The target is an NAD(P)H nitroreductase from Bacillales, or possibly one domain of it. The binder is a nanobody of 114 residues. Every structure here is a prediction, and every verdict on binding is computed rather than measured.

Target sequence: MAIQTTIQERRTVRELETTSIPRETLYKLLEIASYAPFHSKQEPWHVTIIEDPNEKQHFLEQVLVSYQRTGVTSNYTEEQHEKLRQSYTSYYHDTPLHLLVTTDREDTEKKQLESVGATSAFIQNLQLSAWEEEIGVVWRTNPYIFDEEFGRAMGVPEDQKMIGSLHLGYPKRVPKKKERKSVESWTQTLNQVLGIE

Starting nanobody: QVQLVESGGGLVQAGGSLRLSCAASGSIFDDYMTGWYRQAPGKQRELVAAIFPEDIIDYADSVKGRFTLSRDNAKNTVYLQMNSLKPEDTAVYYCNVTADDDYWGQGTQVTVSS

Numbering runs sequentially along each chain and follows no antibody scheme. The target site is largely helical and rich in tyrosine, including Y67, Y88, Y91 and Y92, with Y76 on a loop. Polar residues such as N75, Q80, K83 and N142 lie among them, along with the arginines R14 and R140.

The nanobody's CDR2 loop initially lies along the tyrosines and pairs its acidic residues with the target's R14, K83 and R140. CDR1 reaches the target's Y76, Q80 and P143, while CDR3 meets N75 and Y76. Each step mutates the running best and is compared with it.

## Step 1: Positions 33 and 52

What happens when M33I in CDR1 is combined with F52L in CDR2?

Result: The pair is predicted to diminish binding. The binder's M33 lies against the target's Y76 and Q80, and F52 spans Y76, K83, L84 and Y88. After the mutations, the nanobody shifts, I33 touches only V72 and L52 only L84. The new side chains probably lack the reach to cover this surface, though their separate effects are unclear.

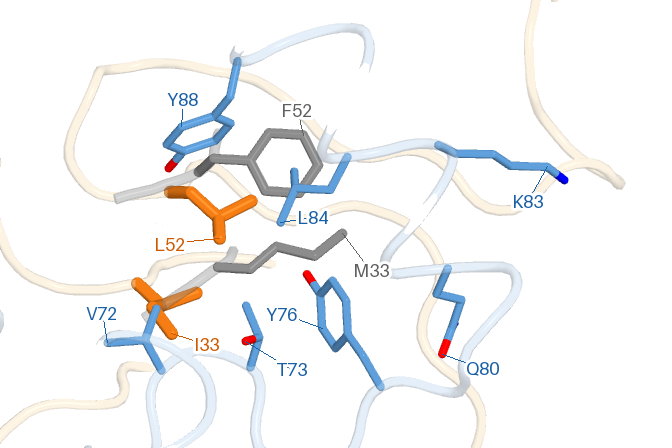
F52L and M33I near the target's Y76, Q80, L84 and Y88, with old side chains in gray, new ones in orange and target residues in blue. Only one of the repeated predictions is pictured each time, with dashes for its possible hydrogen bonds; some don't hold up in repeat predictions, and the text doesn't count them.

## Step 2: Position 58

How does D58Q, a neutral amide for an acid in CDR2, fare?

Result: By the model, this variant is less likely to bind. The binder's Q58 still touches the target's K83 but cannot form the aspartate's salt bridge. Framework residue L47 also loses contact with that lysine. The missing charge may contribute, but so may the change in length.

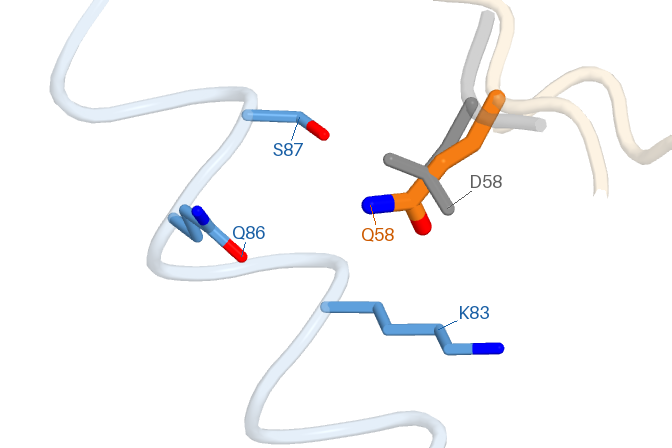
D58Q beside the target's K83, Q86 and S87.

## Step 3: Position 57

Does trimming a methyl group with I57V in CDR2 matter?

Result: Predicted binding is essentially unchanged. Both side chains only graze the target's S87, so there seems little to gain or lose. The starting design remains the running best.

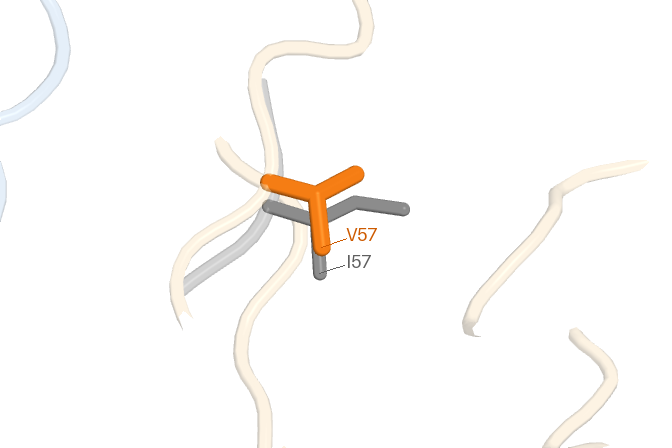
I57V, with no target residue close enough to show.

## Step 4: Position 53

What does P53V do in CDR2?

Result: It is predicted to diminish binding. Like the proline, the binder's V53 touches the target's Y67 and V72 and hydrogen-bonds through its backbone to Y88. It even adds packing against Y88, but the neighbouring binder residue E54 loses its salt bridge to R140. Proline restricts the backbone, and may hold this loop in a shape that valine does not.

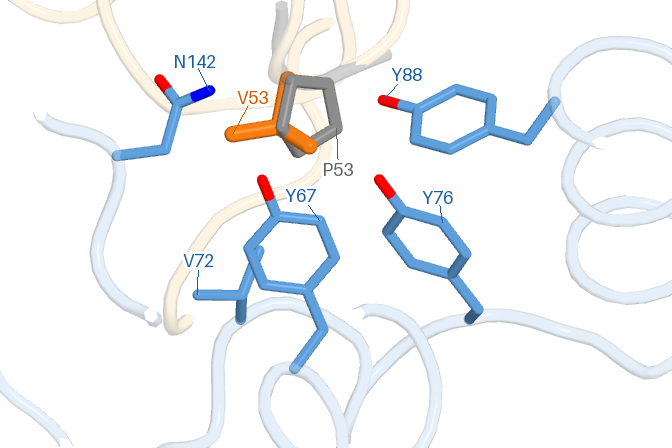
P53V among the target's Y67, V72 and Y88.

## Step 5: Positions 56 and 101

What follows from I56K in CDR2 together with D101G in CDR3?

Result: The variant is far less likely to bind, by the model, which cannot place it reliably. The binder's I56 normally nestles against the target's S87, Y88 and Y91, whereas D101 only brushes N75. A charged lysine in that aromatic patch is the likelier culprit, but glycine could also loosen CDR3.

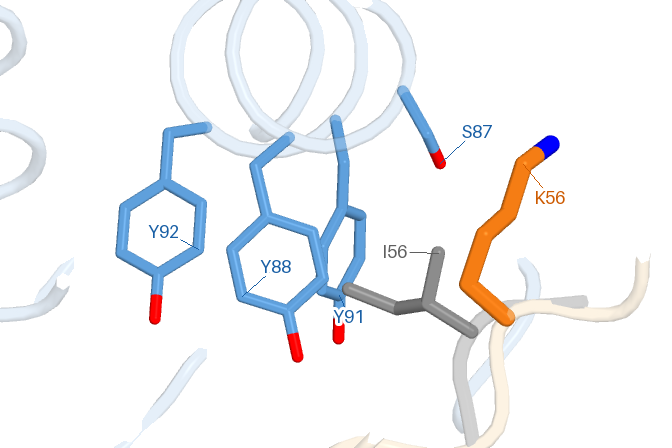
I56K beside the target's S87, Y88, Y91 and Y92.

## Step 6: Positions 53 and 99

How do P53Y in CDR2 and A99V in CDR3 work together?

Result: Together they are predicted to diminish binding. The binder's Y53 keeps the proline's contacts and extends to the target's N142 and P143. However, V99 lacks the backbone hydrogen bond that A99 makes to N75, and the nanobody moves, drawing its M33 away from Y76 and Q80. The added bulk at either position could be responsible.

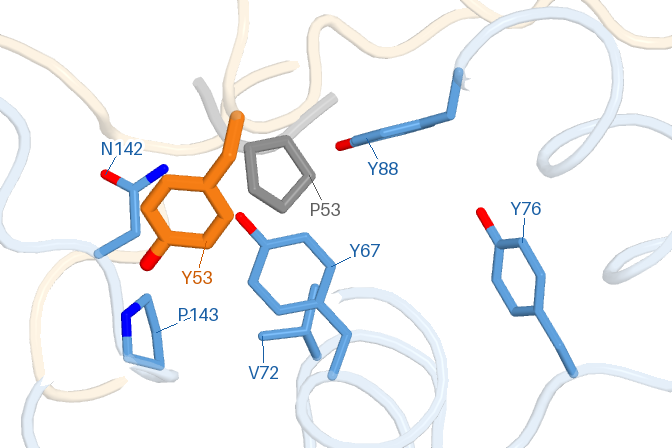
P53Y near the target's Y67, V72, N142 and P143.

## Step 7: Position 52

What does the CDR2 mutation F52L do alone?

Result: The model makes this variant less likely to bind. The binder's L52 retains the target's L84 and Y88 but gives up Y76 and K83, and nearby I56 loses S87. Leucine is hydrophobic too, which suggests that the breadth of the phenylalanine ring matters.

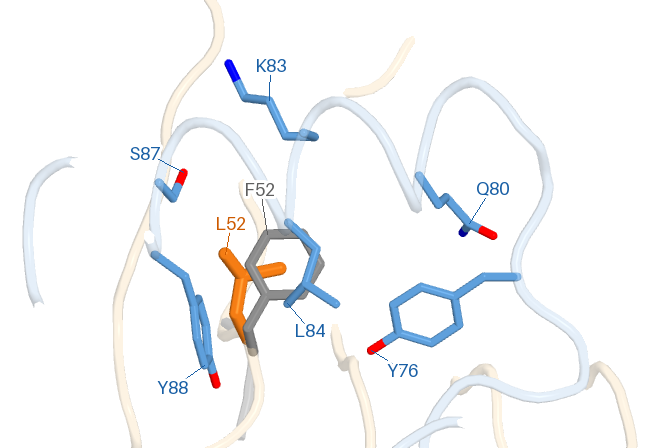
F52L among the target's Y76, K83, L84 and Y88.

## Step 8: Position 102

What is the effect of D102S in CDR3?

Result: It is predicted to boost binding, and becomes part of the running best. Neither aspartate nor serine makes a lasting contact with the target, so the contacts do not explain the gain. Removing a charge from the binder's run of D100, D101 and D102 might ease repulsion within the loop. Its L47 contact and D58 salt bridge with the target's K83 both disappear, so neither seems essential.

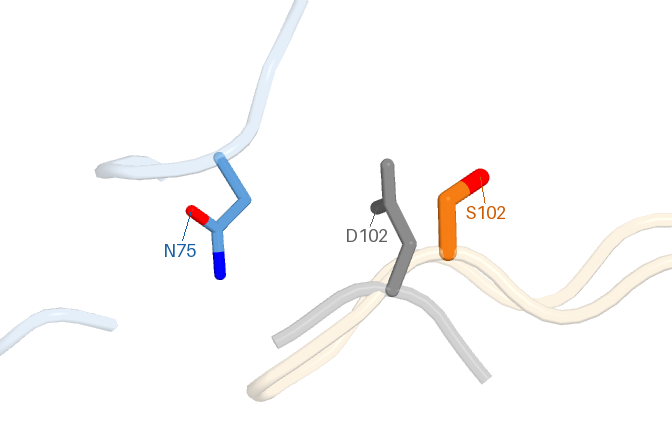
D102S, with the target's N75.

## Step 9: Position 34

How does the design respond to T34A in CDR1?

Result: By the model, it is more likely to bind, so T34A joins D102S in the running best. Neither threonine nor alanine holds a steady contact with the target. The effect is presumably indirect, perhaps through how the nanobody supports its loops.

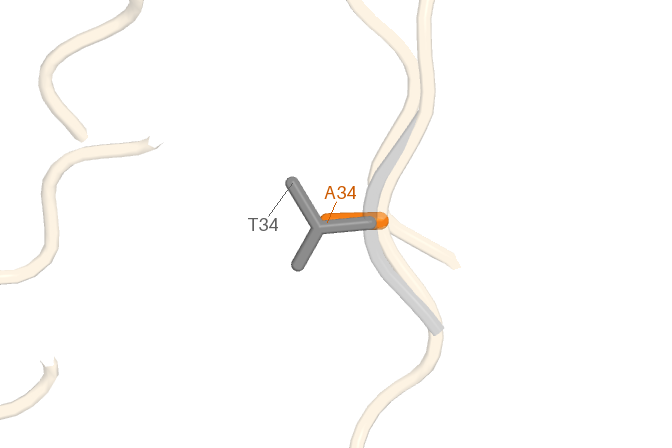
T34A, with no target residue near enough to be drawn.

## Step 10: Positions 53 and 98

What happens with two positive charges, P53R in CDR2 and T98K in CDR3?

Result: The pair is predicted to diminish binding sharply, and no trustworthy arrangement of the complex emerges. In the running best, the binder's P53 meets the target's Y67 and Y88, while T98 sits against N75 and Y76 and hydrogen-bonds to Q80. Long, charged side chains probably suit these spots poorly, but the blame cannot be divided.

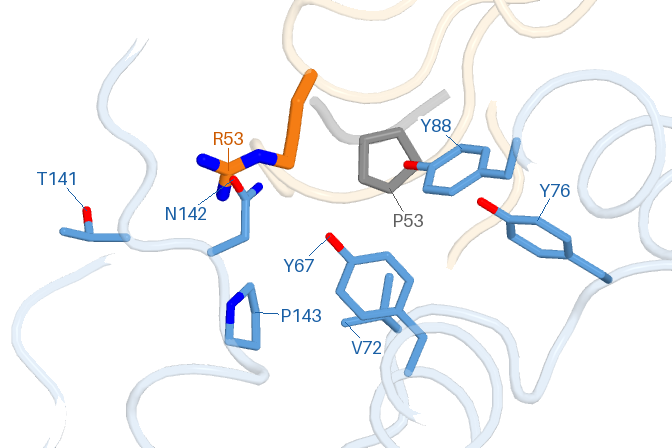
P53R, laid onto the earlier design's pose, near the target's Y67, Y88 and N142.

## Step 11: Position 31

Does D31T in CDR1 make a difference?

Result: The variant is about as likely to bind as before, by the model, and is not kept. The binder's T31 still touches the target's P143 but drops the hydrogen bond that D31 now makes to N142. Neither that bond nor the negative charge appears critical.

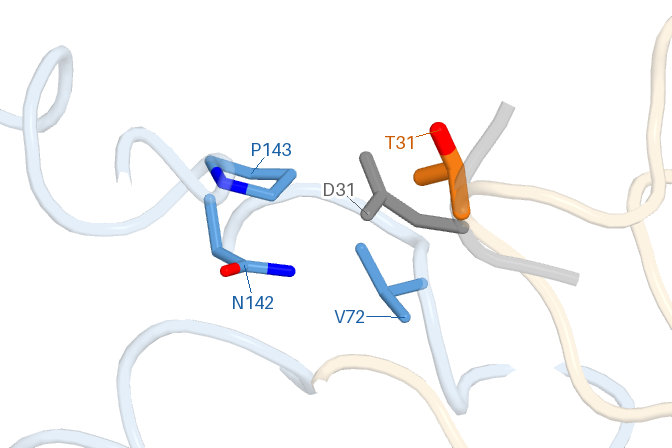
D31T beside the target's N142 and P143.

## Step 12: Position 56

What comes of I56T in CDR2?

Result: This mutation is predicted to diminish binding. The binder's I56 contacts the target's S87, Y88 and Y91, but the smaller, polar threonine reaches only Y88. The nanobody settles differently, with its D31 leaving N142 and P143 for a salt bridge to R140. As with the earlier lysine variant, the pattern suggests that these tyrosines prefer a hydrophobic partner.

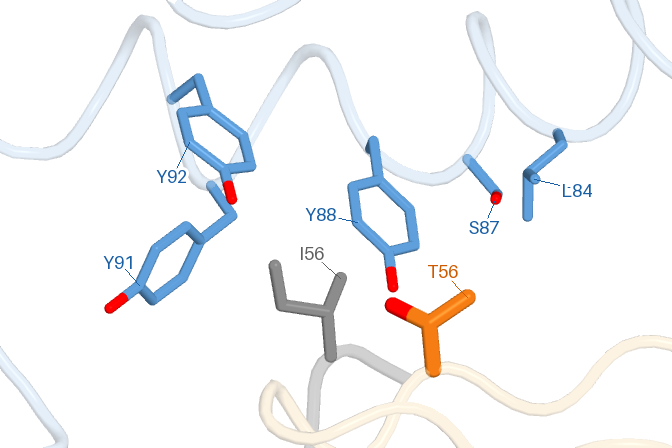
I56T against the target's S87, Y88 and Y91.

## Step 13: Position 52

How does valine fare in CDR2, as F52V?

Result: The variant is much less likely to bind, by the model. Of the phenylalanine's partners on the target, only Y88 remains. The complex rearranges, and the binder's M33 and Y37 lose their hold on Q80. Valine is smaller than leucine and costs more, consistent with a space that needs filling.

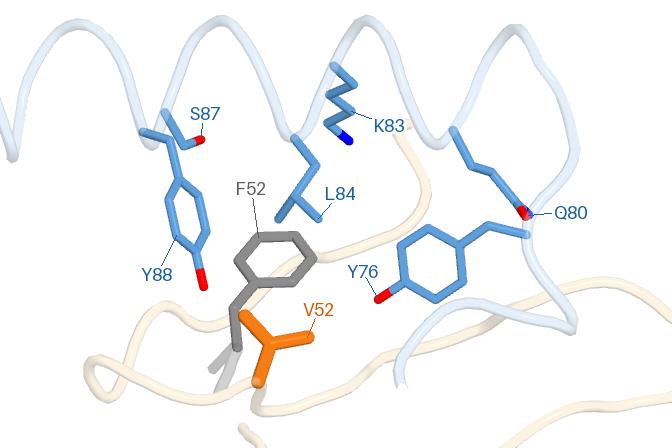
F52V among the target's Y76, K83, L84 and Y88.

## Step 14: Position 98

What does an aromatic ring do in CDR3, with T98Y?

Result: It is predicted to diminish binding. The binder's Y98 abandons the target's N75, Y76 and Q80 for T70, G71, V72 and P143, hydrogen-bonding to the T70 backbone. The nanobody shifts too, and its D31 loses N142 and P143. The ring seems too large for the original spot, and its new contacts apparently fail to compensate.

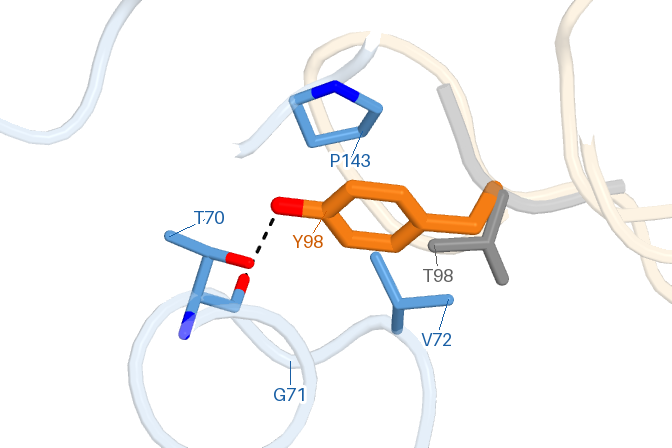
T98Y near the target's T70, G71, V72 and P143, with the old binder laid onto the new pose.

## Step 15: Positions 54 and 58

What if two CDR2 acids are replaced, through E54M and D58Q?

Result: The combination is predicted to diminish binding greatly. The binder's E54 hydrogen-bonds to the target's Y67 and Y92 and forms a salt bridge with R140. M54 stays among the tyrosines and keeps the backbone bond to R140, but loses those side-chain bonds as the nanobody shifts. Q58 preserves the aspartate's contacts with K83 and S87 and adds a bond to the K83 backbone. Losing the glutamate plausibly matters more, although D58Q was already unfavorable alone.

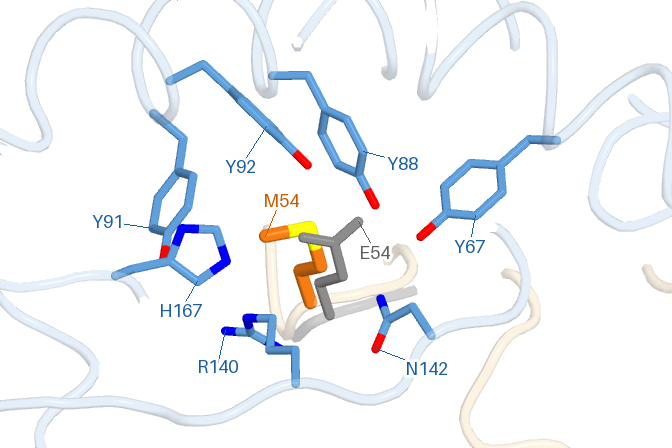
E54M among the target's Y67, Y88, Y92 and R140.

## Step 16: Position 53

What does P53K in CDR2 do by itself?

Result: By the model, the nanobody becomes far less likely to bind, with no dependable placement on the target. Lysine removes the proline's rigidity beside the target's Y67 and Y88 and brings positive charge toward the region of R140. Both variants with a basic residue here fare worse than those with valine or tyrosine, suggesting that charge adds to the cost of losing proline.

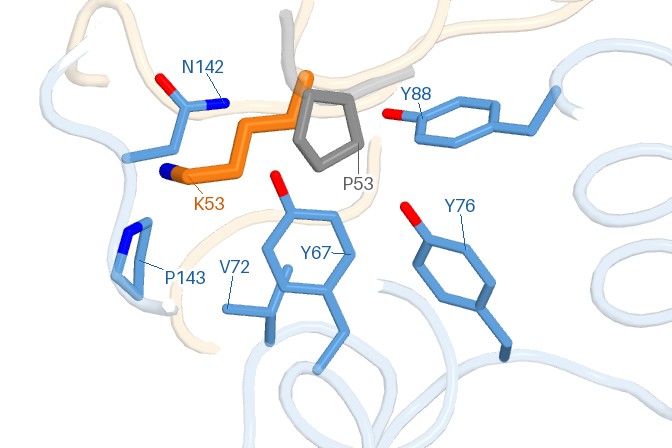
P53K near the target's Y67, Y88 and N142.

## Step 17: Position 52

How does F52L in CDR2 behave now that T34A and D102S are present?

Result: It is again predicted to diminish binding. The binder's L52 keeps the target's L84 and Y88 and loses Y76 and K83. This time the nanobody also moves, separating its D31 from N142 and P143, and its M33 from Y76. The preference for phenylalanine holds in both backgrounds.

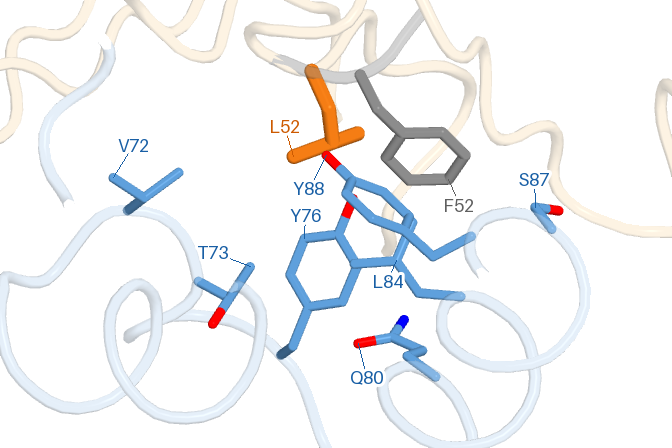
F52L near the target's Y76, L84 and Y88.

## Step 18: Positions 31 and 98

What happens when D31N in CDR1 accompanies T98V in CDR3?

Result: The pair is predicted to boost binding and is kept. The binder's N31 preserves the hydrogen bond to the target's N142 and the contact with P143, without a charge. V98 is close to threonine in shape and stays against N75 and Y76, though it cannot hydrogen-bond to Q80. A more hydrophobic surface may suit Y76, but neither mutation is tested alone, so neither can take the credit.

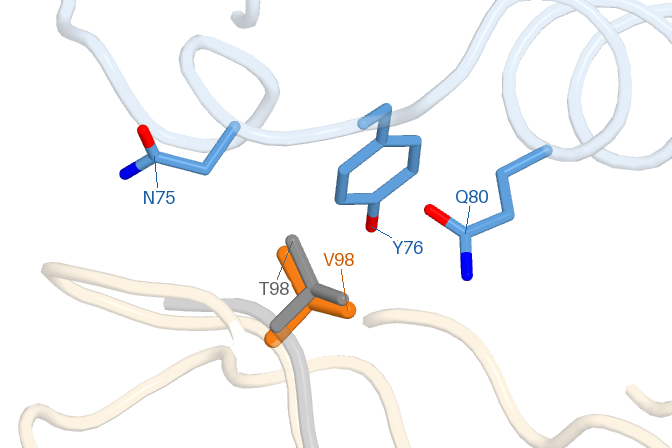
T98V beside the target's N75, Y76 and Q80.

## The best design

The best design overall carries D31N, T34A, T98V and D102S. By the model, it is far more likely to bind than the starting nanobody, and its interface is predicted with confidence.

Final nanobody: QVQLVESGGGLVQAGGSLRLSCAASGSIFDNYMAGWYRQAPGKQRELVAAIFPEDIIDYADSVKGRFTLSRDNAKNTVYLQMNSLKPEDTAVYYCNVVADDSYWGQGTQVTVSS

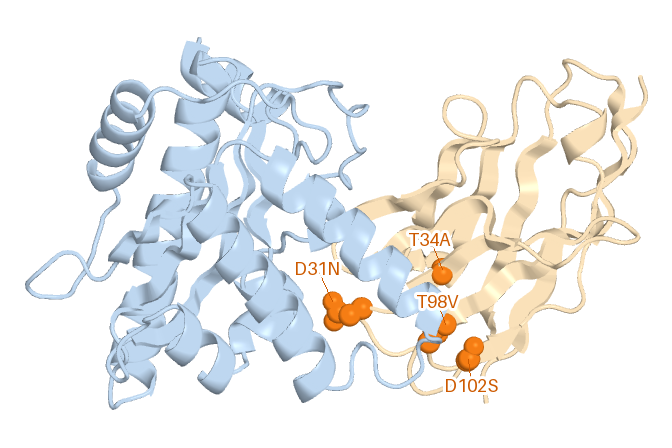
The final complex, with the target in pale blue, the binder in pale orange and side chains that differ from the start as orange spheres.

## What this target wants

The predictions favor keeping the core of the binder's CDR2. Position 52 suits a broad aromatic ring spanning the target's Y76, K83, L84 and Y88. Position 53 suits proline, and position 56 a hydrophobic side chain such as isoleucine against Y88 and Y91. Glutamate at 54 appears valuable for its hydrogen bonds to Y67 and Y92, though its replacement is tested only in a pair. Aspartate is preferred to glutamine at 58.

Around that core, the favored design pairs the binder's D55 with the target's R14, rests M33 against Y76 and Q80, and bonds Y37 and N96 to Q80. The backbone of its A99 and D100 holds N75. It has a compact side chain at binder position 98, a neutral polar one at 31, and small residues at 34 and 102, where the gains seem indirect.

The predictions argue against shrinking binder residue 52, making 56 polar, placing a bulky ring at 98 or, especially, putting a positive charge at 53. New contacts alone are a poor guide here, since several variants gain them while shifting the nanobody and are predicted to bind less well.